# Tuning a minibinder against an archaeal Roadblock/LAMTOR2 protein

The target, a Roadblock/LAMTOR2 domain-containing protein: MVEYLALEEVLDEIRSIPSVYEVTVVSRSGMHIAGDAPKGVHLETFVAMSAILLGAAETATGELKDKLQYVAIELTRGRMMLVSAGARALLVLTASKDVPTQDLAAKAKDFASKIAEKI

The starting binder, 92 residues long: SELELVESIVRHRQLTDEEIEQLRQLQARLAALFERLAAALERQADREGDEEVAESIRNIVRGIRAHAQDFADGANALRIALARQRRRQGNQ

In silico complex, binder last:
């Protein structure tokens, strides 16, 4: 059972981070759980592709004897970040490029742990 | 469970029968696509004479199949959720 009220409280904290545009919580099966997709994208495609992107990164790096921390995607006018949120979900952020990647990633990982507890 | 997660989503988003079926088809097609890729790579590993290389390919295959299983579990959960929703409507 998803604790939607508690989950939305976590999302509100993420939304308060300077330069964060959208925050989306996605199941590993590619379903939208909570939050907002970026404007102008088809929601179901965006969340399915996000789950695929994280899964592909995990598979590609599985033999490196290291631990995947996050996926960062640099766009011309922004940044997208994907972080595992437990066994069943992932956190997807879109943000400006003014925030250092490492700072955003540290916060995203902490929030992803809180999200995992609510799903 | 995946079924509990999917049913929470279906209720929260108030998905119609048609929307549930469209999502089920998408996830089932993605699971099948990844399984076809995994099977092709497994056949490559079976032909590989160097056992260290073969095992490396099989590790990749295991990762792809884990990903395929996530989509398959979602599709199966949607199938069950749709059947349950239709039964509630048909018992009216």
């Amino acid at each position: 059972m998803v604790e939607y009220l508690a989950l939305e409280e976590v999302l509100d904290e993420i939304r308060s981070i300077p330069s964060v545009y959208e925050v989306t919580v996605v199941s590993r099966s590619g379903m939208h759980i909570a939050g907002d997709a970026p404007k102008g994208v088809h929601l179901e495609t965006f969340v399915a592709m996000s789950a695929i992107l994280l899964g592909a990164a995990e598979t590609a790096t599985g033999e490196l004897k290291d631990k995947l921390q996050y996926v960062a995607i640099e766009l011309t006018r922004g940044r997208m970040m994907l972080v595992s949120a437990g066994a069943r979900a992932l956190l997807v952020l879109t943000a400006s490029k003014d925030v250092p990647t490492q700072d955003l990633a540290a916060k995203a990982k902490d929030f992803a742990s809180k999200i995992a507890e609510k799903i | 469970s995946e079924l509990e997660l999917v049913e929470s989503i279906v209720r929260h988003r108030q998905l119609t029968d048609e929307e549930i079926e469209q999502l089920r088809q998408l996830q089932a097609r993605l699971a099948a696509l990844f399984e076809r890729l995994a099977a092709a790579l497994e056949r490559q590993a079976d032909r590989e004479g160097d056992e260290e290389v073969a095992e490396s390919i099989r590790n990749i295959v295991r990762g792809i199949r884990a990903h395929a299983q996530d989509f398959a579990d979602g599709a199966n959960a949607l199938r069950i959720a749709l059947a349950r929703q239709r039964r509630r409507q048909g018992n009216q």

The site includes the target's R28–I33 loop, its N-terminal residues and a helical stretch from E44 to E63. All three binder helices contact it. Every structure and outcome here is a computed prediction, not a laboratory measurement.

Each round makes substitutions in the best design so far, and only favorable rounds carry forward.

## Round 1

Binder E4 grazes target M1, and binder L23 rests against target E44. What do E4→H and L23→Y do?

The pair is computed to be about neutral, so the starting design stays. Y23 reaches target M31 as well as E44, while H4 makes no lasting contact. The extra packing brings no net gain.

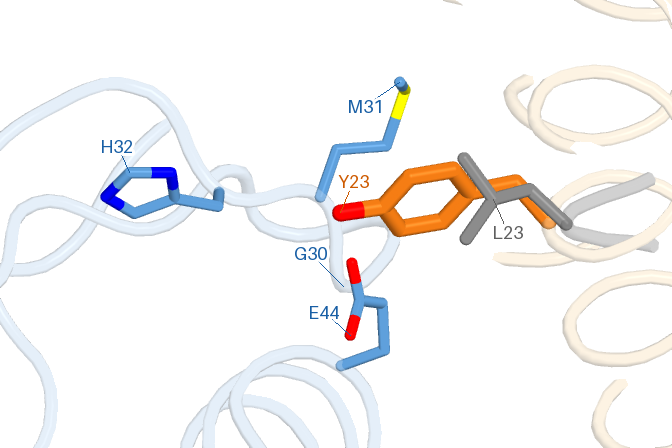
L23→Y near target M31 and E44, with the old side chain gray, the new one orange and target residues blue. These views use one predicted model apiece and draw its polar contacts as dashes; only those that persist from model to model count as bonds in the text.

## Round 2

Binder L26 brushes target E44 and A48, while binder H67 lies against target G55. How do L26→M and H67→Q fare?

They are computed to be favorable and carry forward. M26 keeps the same light contacts, and Q67 skims target R28, A51, I52 and G55. These contacts do not explain the gain.

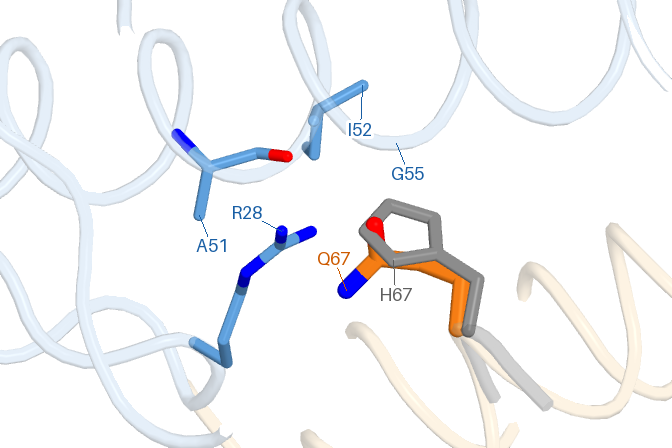
H67→Q beside target R28, A51, I52 and G55.

## Round 3

What follows from R11→E, at a position without steady target contact, and Q67→N, which shortens the glutamine skimming target G55?

The result is computed to be unfavorable, even though N67 hydrogen-bonds to target T59 and the G55 backbone. Added hydrogen bonds evidently do not guarantee improvement.

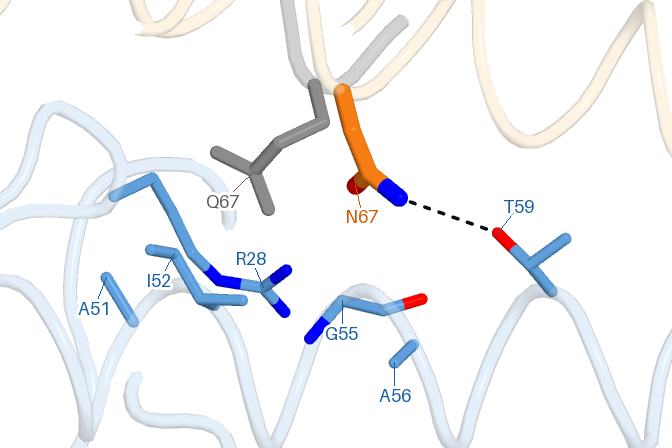
Q67→N near target G55 and T59.

## Round 4

Binder R13 forms a salt bridge with target E44, which binder M26 brushes. Binder F34 and N59 meet target I52 and E63, respectively. What about R13→V, M26→Q, F34→D and N59→S?

This set is computed to be strongly unfavorable. Q26 keeps light contact, but the salt bridge, the ring's packing on target I52 and the hydrogen bond from position 59 all disappear. Any of these losses could contribute.

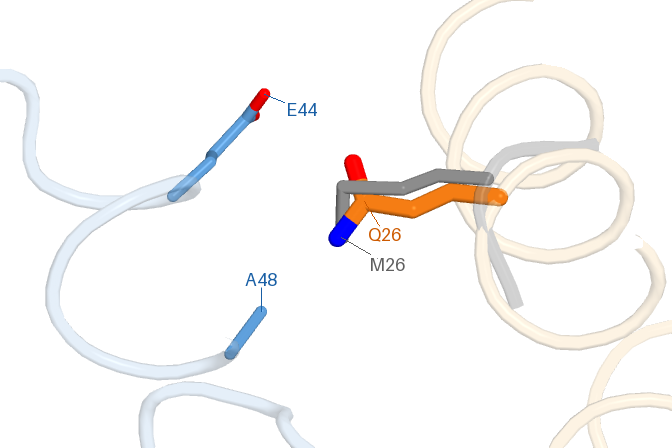
M26→Q beside target E44 and A48.

## Round 5

Binder I64 grazes target T59, while binder Q22, V53 and Q85 lack steady target contacts. How do Q22→E, V53→D, I64→T and Q85→R turn out?

Computed to be favorable, all four are kept. Their own contacts are unchanged, but binder I60 now rests on target T59. The benefit may be indirect, perhaps through how helix 3 sits.

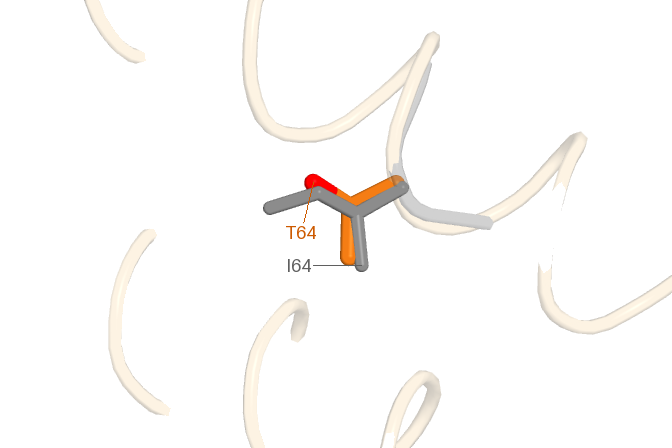
I64→T, with no target residue close enough to draw.

## Round 6

Binder F34 leans on target I52, while binder R11 and L33 have no steady target partner. What comes of R11→E, L33→A and F34→L?

The trio is computed to be favorable and carries forward. L34 loses the contact. However, binder M26 now meets target E44, binder Q67 hydrogen-bonds to the target A51 backbone, and the binder S1 backbone bonds to target R88. Smaller side chains on helix 2 may let the binder settle differently.

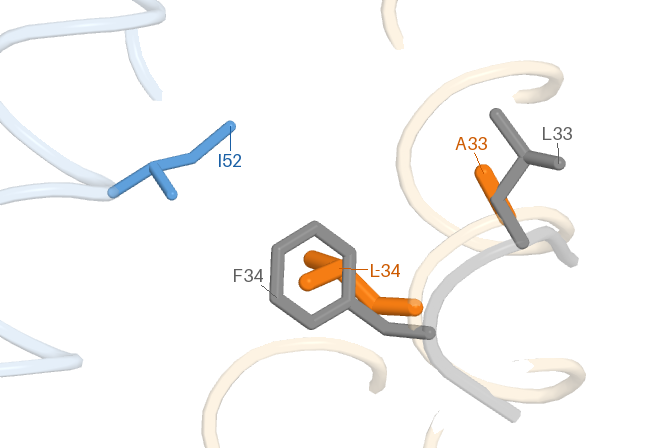
F34→L and L33→A with target I52.

## Round 7

Binder R13 pairs with target E44, and binder D70 lies against target R28. Do R13→H and D70→Y help?

Together they are computed to be unfavorable. Y70 still meets target R28, while H13 trades the salt bridge for backbone hydrogen bonds to target H32 and I33. That trade, or binder Q67 losing its bond to target A51, may be the cost.

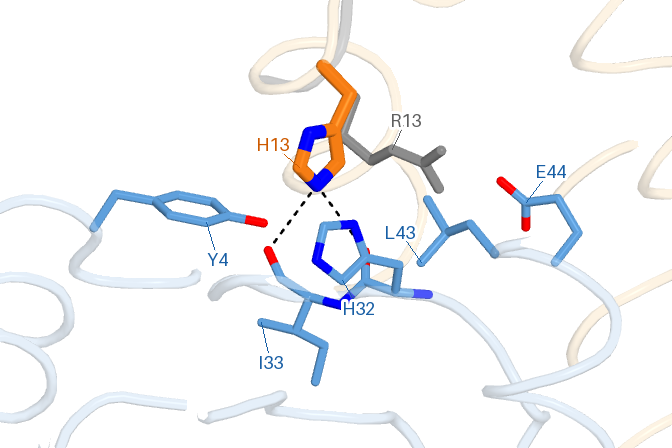
R13→H near target H32, I33 and E44.

## Round 8

Binder S8 hydrogen-bonds to the target V2 backbone, binder M26 and D70 meet target E44 and R28, and binder N76 has no steady contact. What do S8→A, M26→I, D70→E and N76→S bring?

The combination is computed to be strongly unfavorable. Contacts at 70 and 76 are unchanged, but A8 lacks the bonding hydroxyl and I26 only grazes target E44. Both losses are plausible causes.

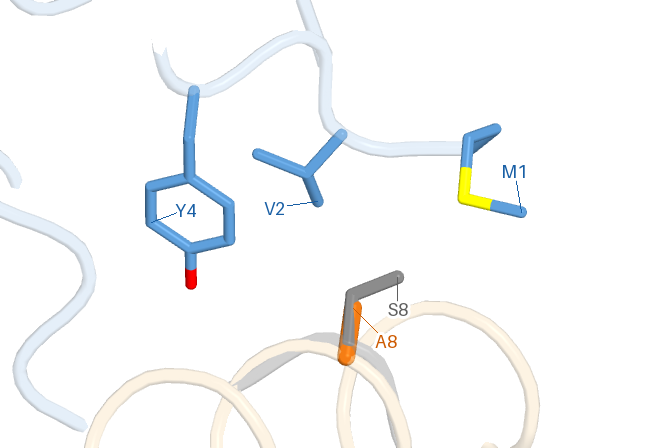
S8→A beside target M1, V2 and Y4.

## Round 9

Binder Q67 contacts target A51, I52 and G55, and binder L78 rests on target M31. Binder Q14 and E35 lack steady contacts. How do Q14→G, E35→R, Q67→N and L78→A fare?

They are computed to be strongly unfavorable. N67 loses the bond to target A51, and A78 loses target M31. Both side chains are probably too short to keep those contacts.

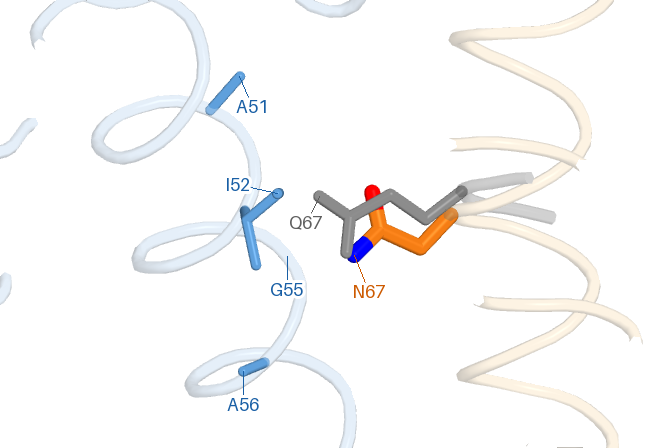
Q67→N with target A51, I52, G55 and A56.

## Round 10

On helix 1, binder E2, H12 and R13 engage target S29, Y4 and E44, respectively. What happens with E2→L, H12→W and R13→L?

This round is computed to be unfavorable. W12 stays on target Y4, L13 finds target H32, and L2 grazes target R88. Nonpolar contact apparently does not repay the lost hydrogen bond and salt bridge.

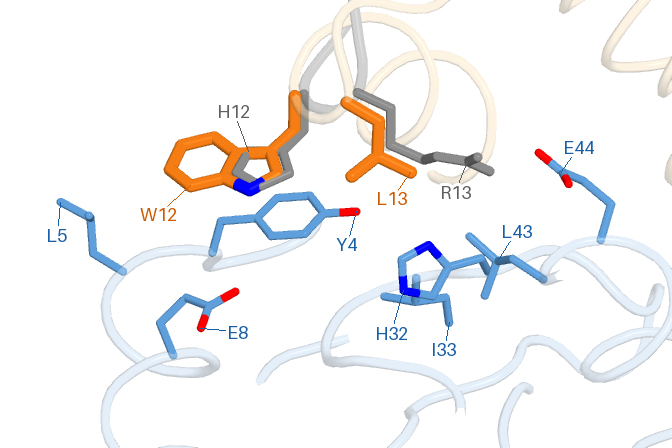
R13→L and H12→W near target Y4, H32 and E44.

## Round 11

Binder E4 grazes target M1, while binder R13, L23 and S56 engage target E44, M31 and E63. What is the effect of E4→Y, R13→S, L23→E and S56→M?

It is computed to be strongly unfavorable. S13 loses the salt bridge, M56 loses a hydrogen bond, and E23 puts a charge against nonpolar target M31. Each may carry a penalty.

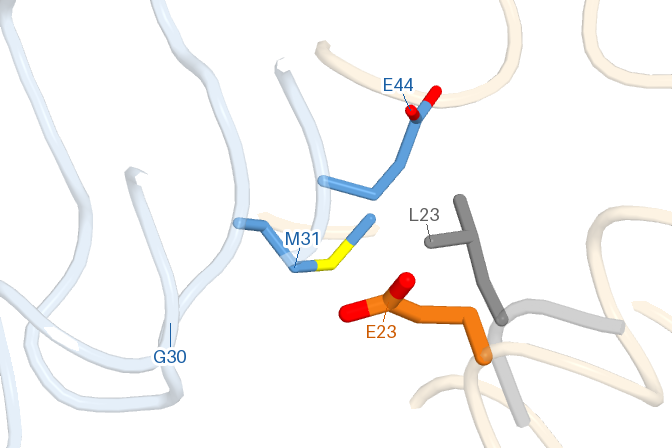
L23→E beside target G30, M31 and E44.

## Round 12

Binder N59 hydrogen-bonds to target E63, and binder T64 brushes target T59. Do N59→R and T64→H help?

The pair is computed to be unfavorable, although R59 forms a salt bridge with target E63 and H64 rests on target T59. Binder Q67 loses its packing against target I52, so the larger residues may disturb the neighboring fit.

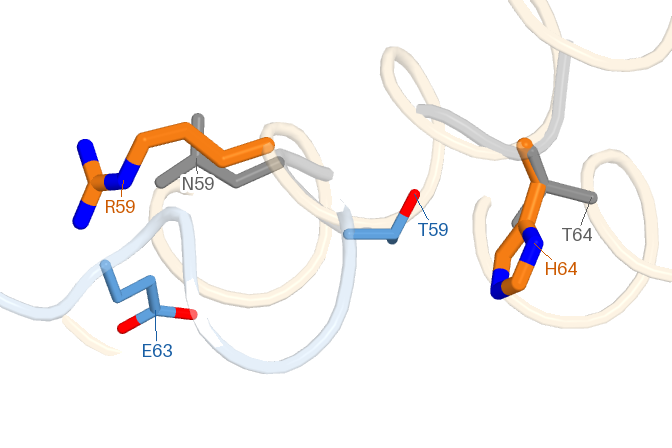
N59→R and T64→H with target T59 and E63.

## Round 13

Binder S8 and Q67 bond to the target backbone at V2 and A51, and binder I60 meets target T59. What follows from S8→E, I60→V and Q67→R?

The outcome is computed to be strongly unfavorable. E8 keeps its bond, but V60 only grazes target T59. R67 loses its bond and approaches target R28, where like charges probably repel.

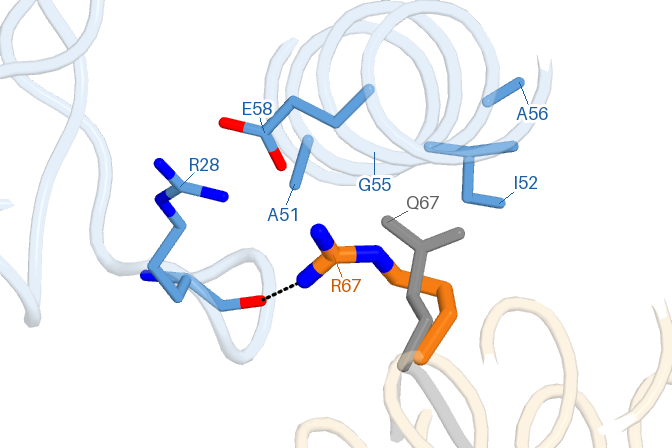
Q67→R near target R28, A51 and G55.

## Round 14

Binder V6 meets target M31, binder I60 meets target T59, and binder F71 covers target S29, G30 and I52. How do V6→N, I60→K and F71→Y turn out?

They are computed to be strongly unfavorable. K60 adds a salt bridge to target E63, and Y71 bonds to the target A48 backbone, but N6 scarcely reaches target M31. Lost nonpolar packing and the cost of burying polar groups may outweigh the additions.

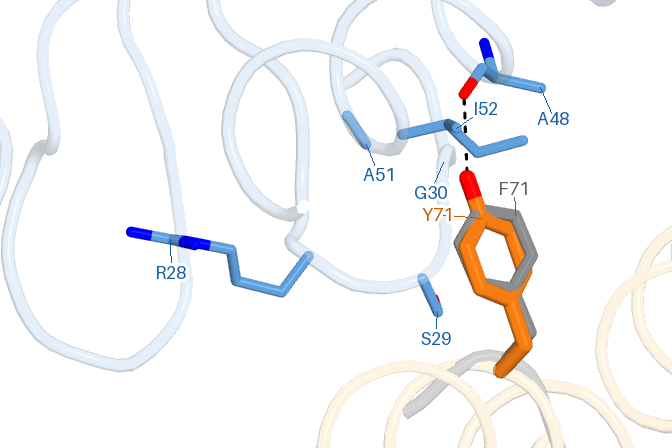
F71→Y among target S29, G30, A48 and I52.

## Round 15

Binder Q27 and Q67 bond to the target backbone at S29 and A51, while binder I60 leans on target T59. What about Q27→A, I60→V and Q67→N?

Shortening all three is computed to be strongly unfavorable. Each now only brushes the target, and both hydrogen bonds vanish, suggesting that reach matters here.

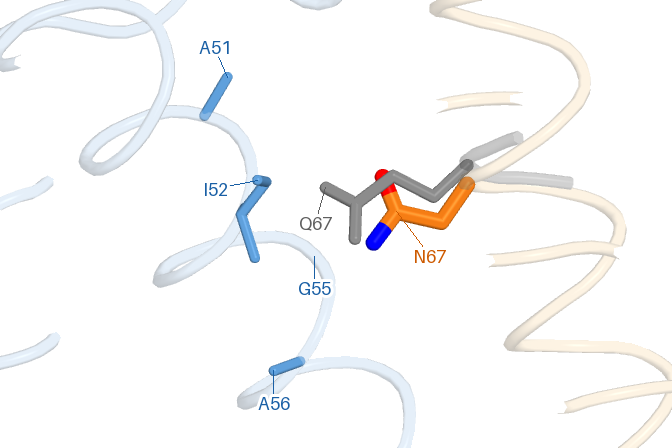
Q67→N beside target A51, I52, G55 and A56.

## Round 16

Binder S1, R13, L23 and Q67 contact target R88, E44, M31 and A51, respectively. What do S1→Q, R13→I, L23→K and Q67→S do?

The set is computed to be strongly unfavorable. Q1 keeps its backbone bond, and K23 takes over the salt bridge to target E44, but S67 merely grazes target G55. The relocated bridge apparently cannot offset the losses.

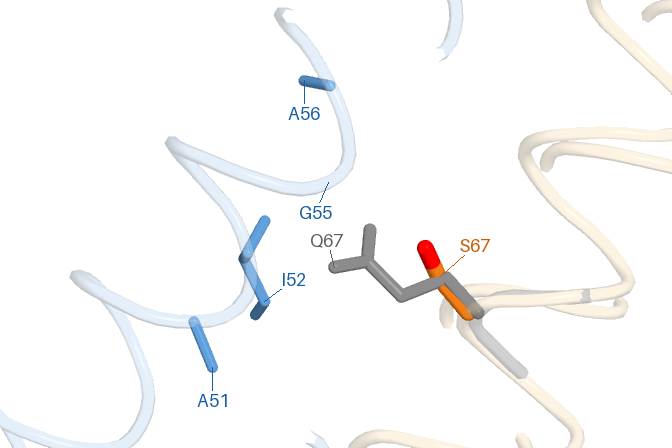
Q67→S near target A51, I52 and G55.

## Round 17

Binder E11 and A33 lack steady contacts, and binder T64 brushes target T59. What happens when E11→R, A33→L and T64→I restore the starting residues?

The reversal is computed to be unfavorable. Their own contacts are unchanged, yet binder Q67 loses its packing on target I52, and binder F71 on target G30. At least one of the three positions seems to matter indirectly.

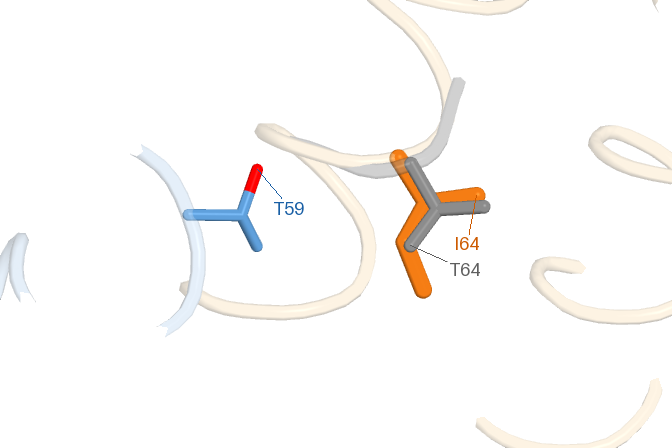
T64→I beside target T59.

## Round 18

Binder E2 and N59 hydrogen-bond to target S29 and E63, and binder I60 rests on target T59. How do E2→S, N59→A and I60→N fare?

They are computed to be unfavorable. A59 and N60 retain their packing, but both hydrogen bonds are lost, which may explain the decline.

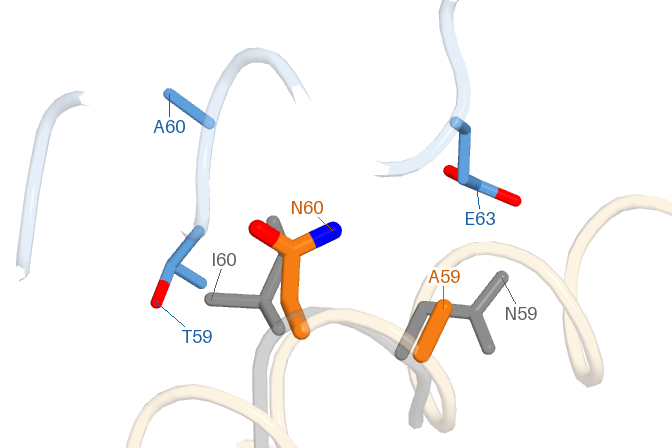
I60→N and N59→A with target T59, A60 and E63.

## What this target wants

The best design comes from round 6 and is computed to be far more favorable than the start. It carries R11→E, Q22→E, L26→M, L33→A, F34→L, V53→D, I64→T, H67→Q and Q85→R.

Its sequence: SELELVESIVEHRQLTDEEIEELRQMQARLAAALERLAAALERQADREGDEEDAESIRNIVRGTRAQAQDFADGANALRIALARRRRRQGNQ

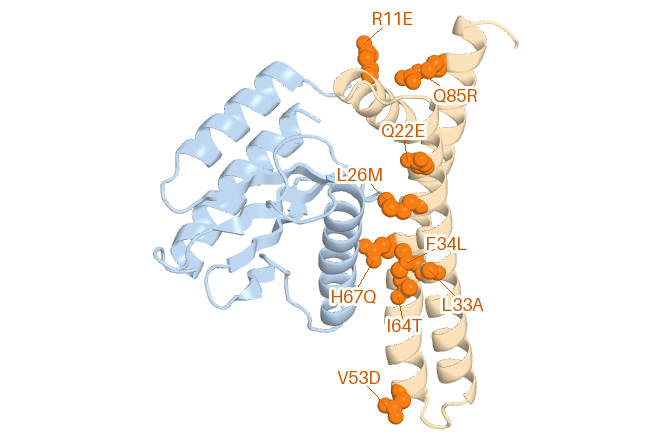
The final complex, with the target pale blue, the binder pale orange and side chains that differ from the start as orange spheres.

Every round combines substitutions, so preferences at single positions are inferences. The predictions favor nonpolar binder side chains over the target's nonpolar surface: V6, I9, L23 and L78 around target M31, F71 across target S29, G30 and I52, and I60 against target T59.

They also favor polar binder groups with suitable reach: R13 paired with target E44, S56 and N59 bonded to target E63, and E2 bonded to target S29. Binder S8, Q27 and Q67 bond to the target backbone at V2, S29 and A51. Residues with little direct contact, such as binder A33, L34 and T64, may help this arrangement fit.

The predictions disfavor sets that replace binder R13, shorten or charge binder Q67, or put polar or undersized residues against target M31. They favor preserving this network over adding a hydrogen bond or salt bridge at its expense.